Researcher: Which surface does the binder cover? The target is a peptidase A2 domain-containing protein from the TACK group, and the binder is a 64-residue minibinder.

Target: MAHIYADIEVIGSRGRKTLEKILIDTGATFTVLPKEIIDEIGAIKIPVEPIEVELGDGRRIKAELYSIGIKFRSREGGTIAISFPGAKLVIGIRTLEDLGLKPNPITGEIEEERPPGVAYFYHIYRTMSRNLVSNIYENIVADM

Starting binder: MEELLEILLERAEEAKRNNPGKISEEVKDDLKDQAREQFEENDDDEDKRIYFQMFLPILEIIAQ

Predicted starting complex, target first:
Amino acid sequence: MAHIYADIEVIGSRGRKTLEKILIDTGATFTVLPKEIIDEIGAIKIPVEPIEVELGDGRRIKAELYSIGIKFRSREGGTIAISFPGAKLVIGIRTLEDLGLKPNPITGEIEEERPPGVAYFYHIYRTMSRNLVSNIYENIVADM
Amino acid sequence: MEELLEILLERAEEAKRNNPGKISEEVKDDLKDQAREQFEENDDDEDKRIYFQMFLPILEIIAQ
């Protein structure tokens, strides 16, 4: 699979930051932000216990959840990011879904699943009802 | 703006404390309506749109 990179803007309570040439990692559920960026933009900590996540090398670590704003390709939305010590910056699949986009793992391209604008309404009212974090908690607990 | 988001977060956390276990759909919908009234009245304001979209994932997670 070809590597896919994106230029994005991440938004928190204290500021915004433009990030260039960020890897879109189709194997990552959540977008991962280093703690430095979390602190710089003032990402909103979600007040739950850290979740256990499995890294690509098989390690299991505890990660804190944050809510951030994100802009990409004239799309905007809210998304979940995780952070942990040594975290490297990647864009996860959930963030693409929140923006109404999906990766094509065969072609290495990002496809529009929903029109812009419609993605805002769909994300706000329909995608949130899927309880994505609840599914992740169940899977992660089962893997522990 | 961040002040408003923090107020909505505190209301969500209070609702969780007052509803041991899963927050009811009625309480969740009320919190969404409160957030919508604060943010959607200013649809032309990009920051307000984005902050509303940042609040919704938090509410869904807390409500579990």

Modeller: It covers strands carrying the target's I11, S67 to K71 and E76 to I80, plus loops around S13 and I44 to V48. Every structure and outcome here is computed, and none rests on binding measurements.

Researcher: The binder's M54, in helix 3, lies against target G12, I68 and G69 and hydrogen-bonds to the S67 backbone. Does M54H disrupt association?

Modeller: Yes, predicted association is severely disrupted, and no reliable pose emerges. A rigid, polar ring probably cannot follow this surface as flexible methionine does.

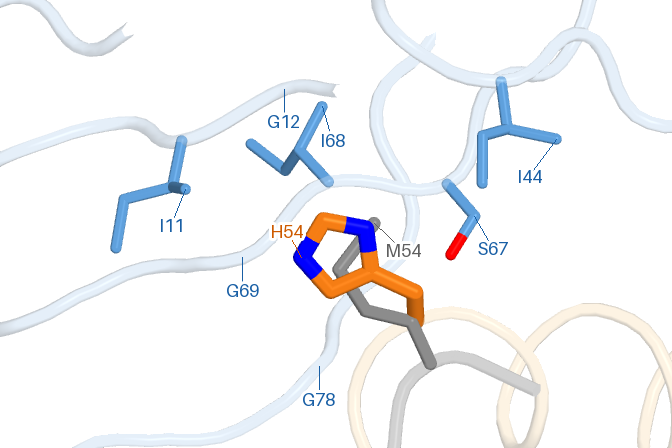
M54H near target G12, S67, I68 and G69, with the old side chain gray, the new one orange and target residues blue. Throughout, dashed lines are the polar contacts of just the one model drawn; the description keeps to bonds found in a majority of the models.

Researcher: Binder R49 forms a salt bridge with target E76. Does the R49K variant lose affinity?

Modeller: No, predicted affinity is preserved. K49 drops that bridge, and binder E46 loses its bridge to target R16, so both seem dispensable.

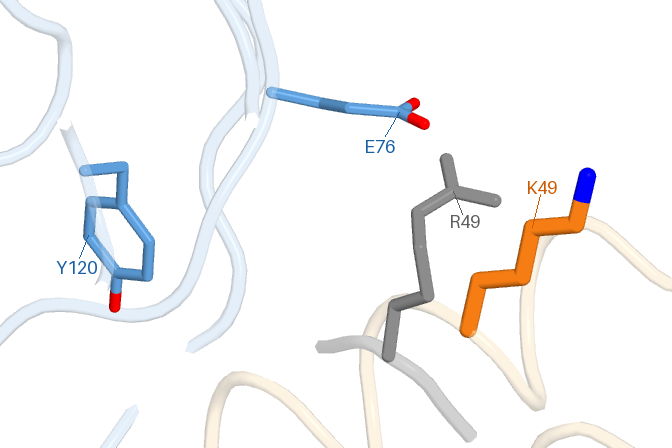
R49K with target E76 and Y120.

Researcher: Binder E46 pairs with target R16 and K71, while I61 nestles against target I46, V48 and I80. Briefly: E46W+I61F and binding?

Modeller: The pair impairs predicted binding, leaving the pose uncertain. Lost charge pairing or crowding at 61 could be responsible.

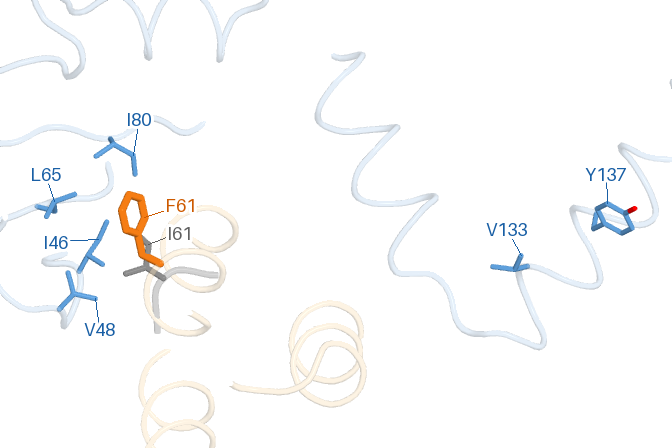
I61F among target I46, V48, L65 and I80.

Researcher: Binder E13 grazes target P47, and I50 rests on target I11, K71 and E76. Does E13G+I50S disrupt association?

Modeller: Yes, drastically in the prediction, with no dependable pose. Serine probably removes useful nonpolar contact, though glycine may also destabilize helix 1.

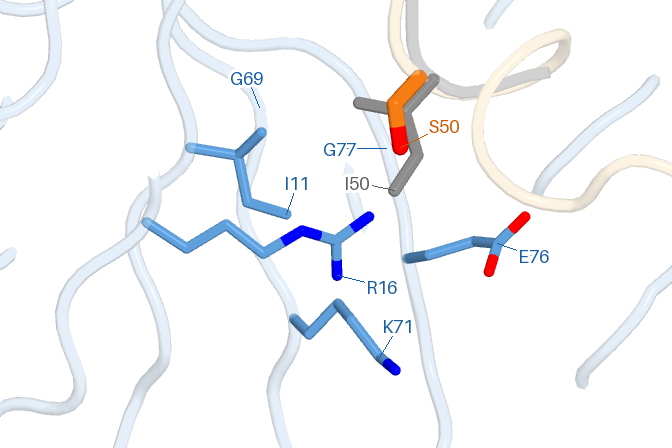
I50S, laid onto the earlier pose, near target I11, K71 and E76.

Researcher: D30, in the binder's helix 2, has no lasting contact with the target. Does the D30R variant lose affinity?

Modeller: No, modelled affinity holds. The binder repositions, but R30 also stays free, which may explain why charge reversal is tolerated.

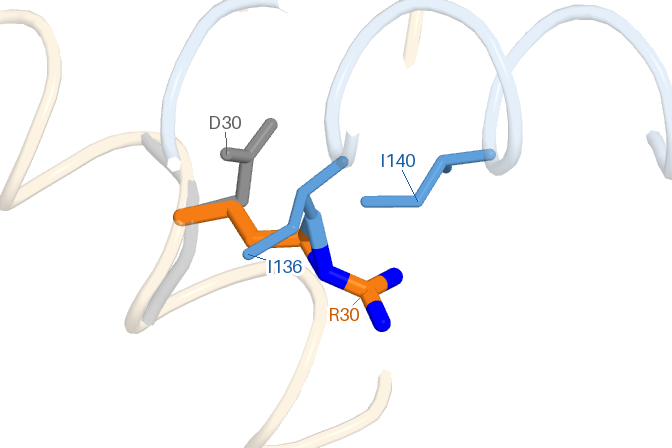
D30R near target I136 and I140, with the old binder laid onto the new pose.

Researcher: Binder D47 pairs with target R16, and I61 sits against that nonpolar patch. Briefly: D47W+I61Y and binding?

Modeller: Predicted binding is badly impaired, and no credible pose remains. As with I61F, an aromatic ring may crowd the patch, but the accompanying tryptophan prevents a firm verdict.

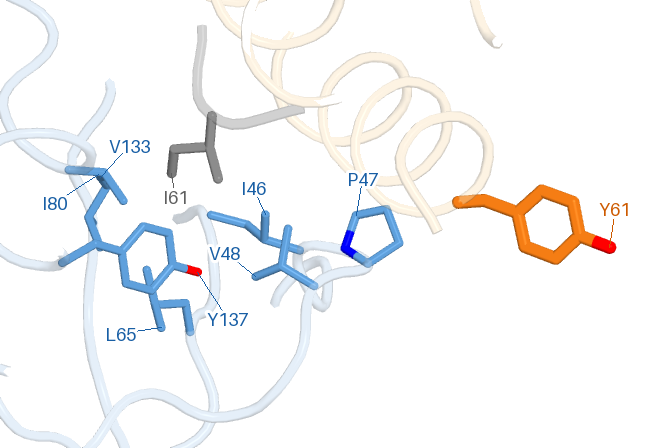
I61Y, laid onto the earlier pose, near target I46, V48 and I80.

Researcher: In the binder's helix 1, E2 touches target S13 and L5 touches target I44. Does E2M+L5V disrupt association?

Modeller: No, predicted association is unaffected. M2 reaches both S13 and I44, and V5 still meets I44, suggesting a tolerant edge.

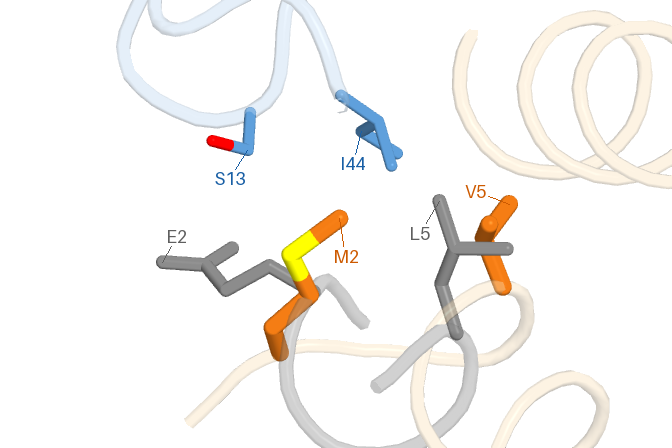
E2M+L5V beside target S13 and I44.

Researcher: Binder E2 again lies against target S13, while R36 is out of contact. Does the E2Q+R36K variant lose affinity?

Modeller: No, computed affinity is preserved. Q2 keeps the S13 contact and K36 stays free, so the charge at 2 appears unnecessary here.

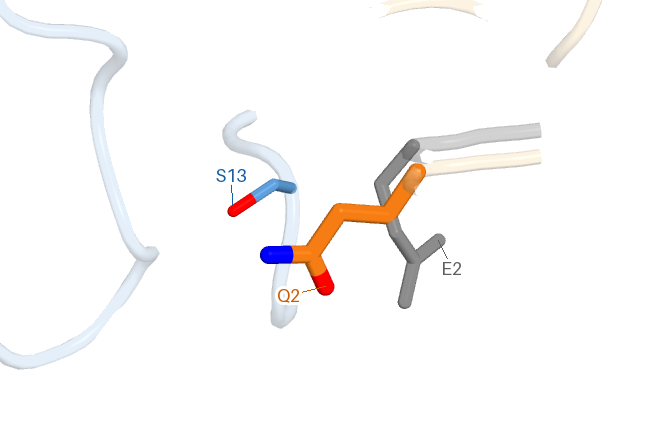
E2Q beside target S13.

Researcher: The binder's loop residue K22 is clear of the target, and Q53 touches target G77. Briefly: K22G+Q53S and binding?

Modeller: No effect is predicted. G22 remains clear and serine still meets G77, so that contact apparently needs little length.

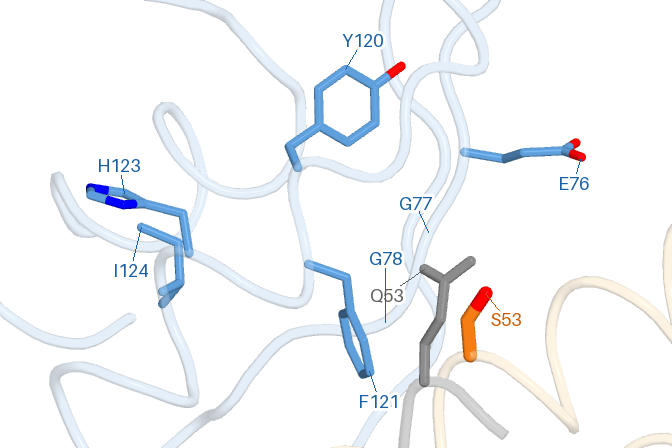
Q53S near target E76, G77 and G78.

Researcher: P57, within the binder's helix 3, leans on target I80. Does P57N disrupt association?

Modeller: No, predicted association is promoted, making this the incumbent. N57 keeps the I80 contact as the binder resettles. Binder D47 takes over from E46 in pairing with target K71, and I50 gains target G69. Proline cannot donate a backbone hydrogen bond, so replacing it may let the helix sit better.

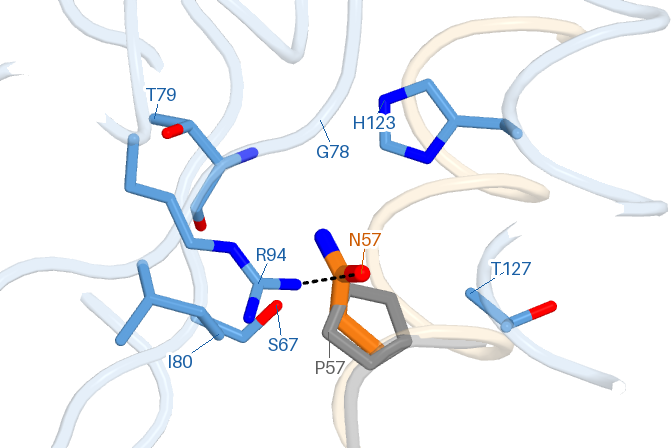
P57N near target G78, T79 and I80.

Researcher: With N57 carried forward, binder L56 makes no stable target contact. Does the L56Q variant lose affinity?

Modeller: No, predicted affinity is retained. Q56 also stays unengaged. The binder moves and its Y51 hydrogen-bonds to target R16, without evident benefit.

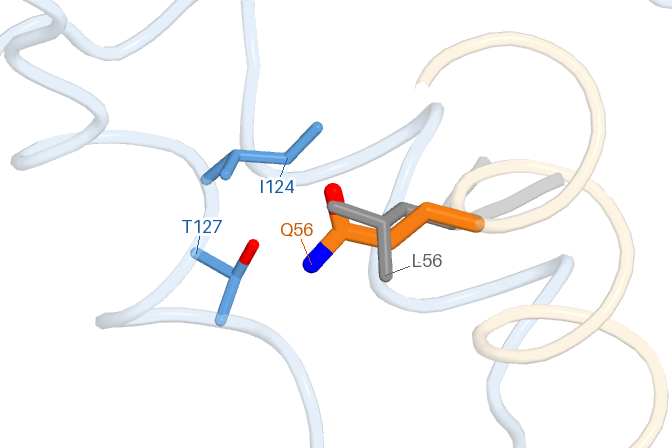
L56Q with target I124 and T127.

Researcher: Binder E41 is free of the target, and N57 touches target I80. Briefly: E41K+N57I and binding?

Modeller: No effect in the model. K41 stays free, while I57 spreads over target G78 to I80, F121 and Y125. Binder I58 and I61 lose target I46 and V48, respectively, perhaps cancelling that gain.

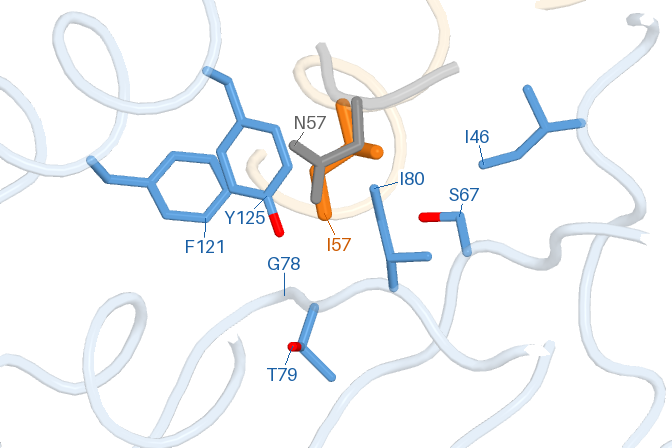
N57I among target G78, T79, I80, F121 and Y125.

Researcher: In the incumbent, Q53 hydrogen-bonds to the target's G78 backbone and touches its Y120, while N57 meets I80. Does Q53M+N57L disrupt association?

Modeller: Yes, predicted association is disrupted. M53 contacts target G77, Y120 and F121, and L57 contacts T79, I80 and I124. The hydrogen bond disappears and binder I61 leaves target V48. Either loss might matter, and neither mutation can be blamed alone.

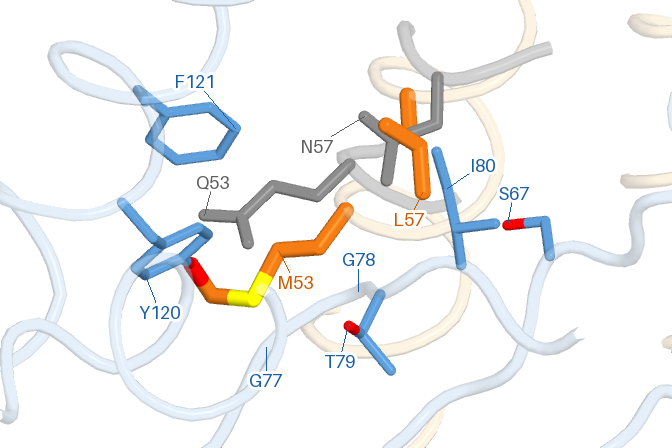
Q53M+N57L near target G77, G78, I80, Y120 and F121.

Researcher: Binder L56 is unengaged, and the terminal Q64 touches target L132. Does the L56F+Q64I variant lose affinity?

Modeller: Yes, much predicted affinity is lost. F56 reaches target F121 and I64 moves to S129. These contacts do not explain the drop.

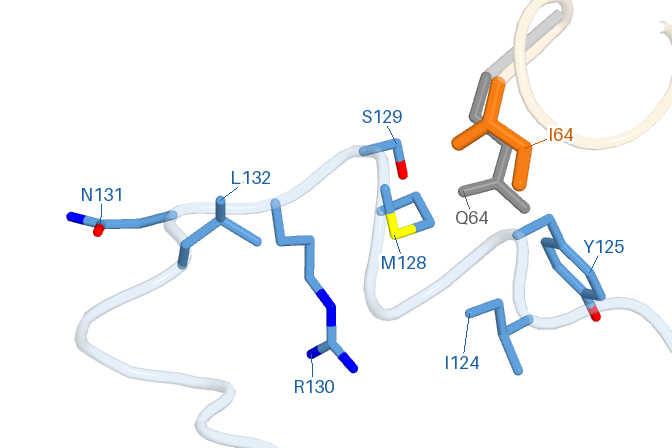
Q64I near target S129 and L132.

Researcher: Binder E2 still touches target S13. Briefly: E2Y and binding?

Modeller: No effect is expected. Y2 adds target I44, as methionine does, again suggesting a permissive position.

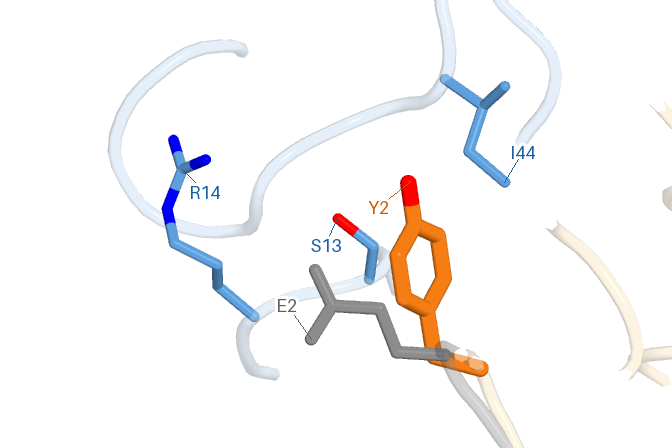
E2Y beside target S13, R14 and I44.

Researcher: Binder L5 now only brushes target I44, and E25 has no steady partner on the target. Does L5F+E25Q disrupt association?

Modeller: No, modelled association is promoted, and this becomes the incumbent. F5 lies against target S13 and I44, while Q25 stays free. Binder E2 gains a backbone hydrogen bond with S13 and a salt bridge with R14, and Y51 bonds to R16. The ring may seat helix 1 better, though E25Q could contribute.

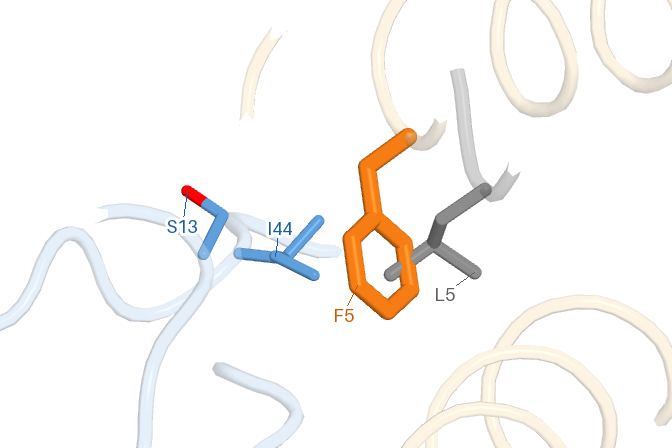
L5F beside target S13 and I44.

Researcher: Binder D47 pairs with target R16 and K71 but sits near the like-charged E76, and binder E60 is free. Does the D47Y+E60R variant lose affinity?

Modeller: No, predicted affinity is preserved in an altered pose. Y47 hydrogen-bonds to target E9 and lies along I11, R16 and K71, while R60 reaches N139 and I140. These contacts may offset the lost salt bridges.

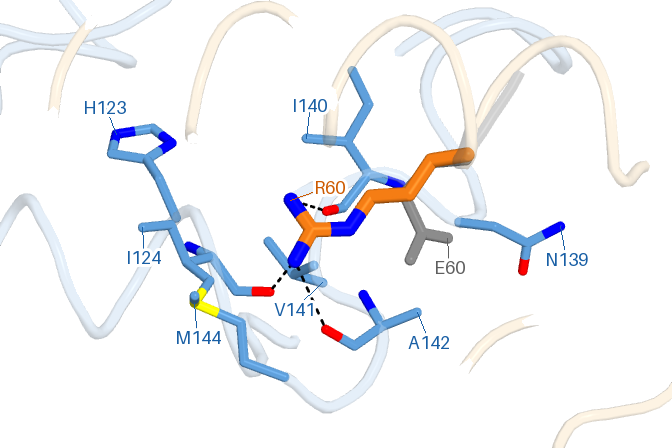
E60R near target N139 and I140, with the old binder laid onto the new pose.

Researcher: Binder L9 rests on target P47, and K22 remains out of contact. Briefly: L9I+K22G and binding?

Modeller: The pair improves predicted binding and becomes the incumbent. I9 keeps P47 and G22 stays free. Target S13 gains binder M1 but loses F5 and the backbone bond with E2. Isoleucine may fit better or glycine may ease the loop, but the contacts do not settle it.

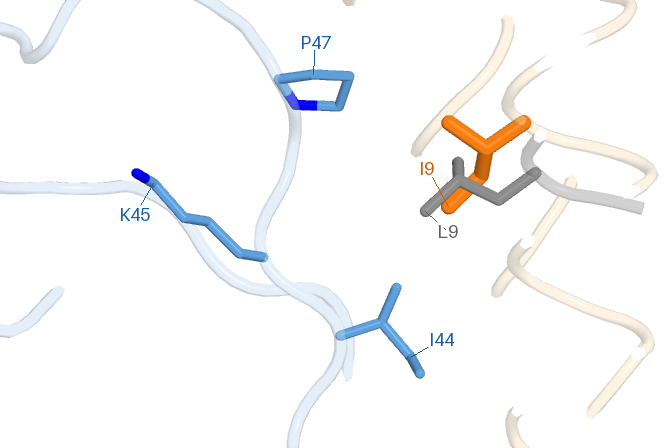
L9I near target I44, K45 and P47.

Researcher: Binder L4 is off the interface, and E13 touches target P47. Does L4V+E13Q disrupt association?

Modeller: No, computed association is unaffected. V4 stays away and Q13 keeps P47, a contact that seems to need no charge.

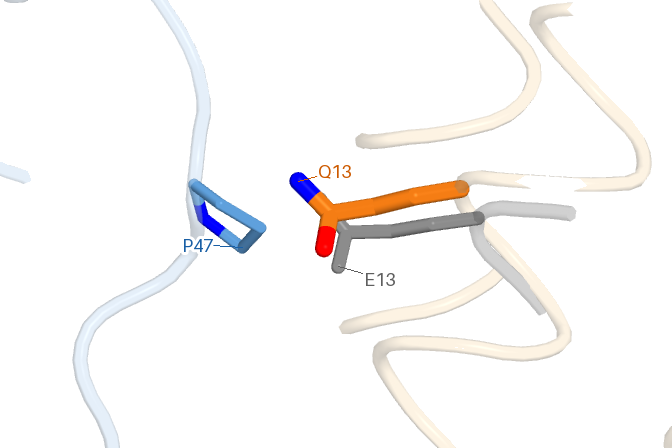
E13Q beside target P47.

Researcher: Which design is best overall?

Modeller: The incumbent, carrying L5F+L9I+K22G+E25Q+P57N. Its predicted binding is far better than the starting design's, and its interface is modelled with confidence.

Final binder: MEELFEILIERAEEAKRNNPGGISQEVKDDLKDQAREQFEENDDDEDKRIYFQMFLNILEIIAQ

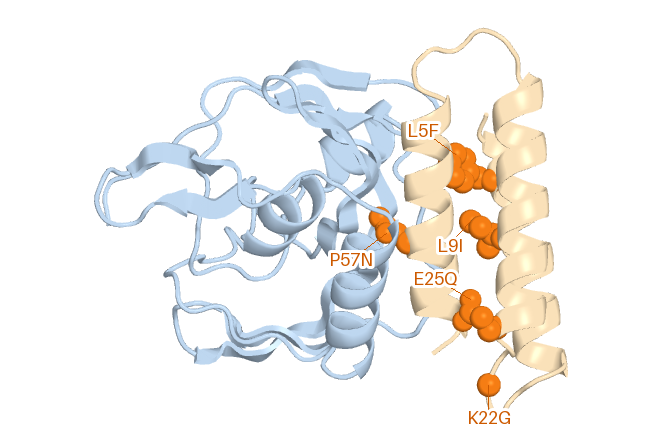
The final complex, with the target pale blue, the binder pale orange and side chains that differ from the start as orange spheres.

Researcher: What does this target want from a binder?

Modeller: The predictions favor a nonpolar face on helix 3: I50 and M54 over the strands around target G69, and I58, I61 and I62 against the I44 to V48 loop, with I61 also reaching I80. I58 and I62 are never varied, so their importance is inferred from contacts. At 57, asparagine is preferred to proline, and Q53 supplies a hydrogen bond to the target's G78 backbone.

On helix 1, the favored design puts F5 against target I44 and I9 against P47, although each arrives with a second mutation. Position 2 accepts varied side chains, and the salt bridges from 47 and 49 look replaceable.

The predictions argue against histidine at 54 and, less certainly because the mutations are paired, against serine at 50 and aromatics at 61. Added hydrophobic contact is no guarantee either, since both Q53M+N57L and L56F+Q64I weaken predicted binding.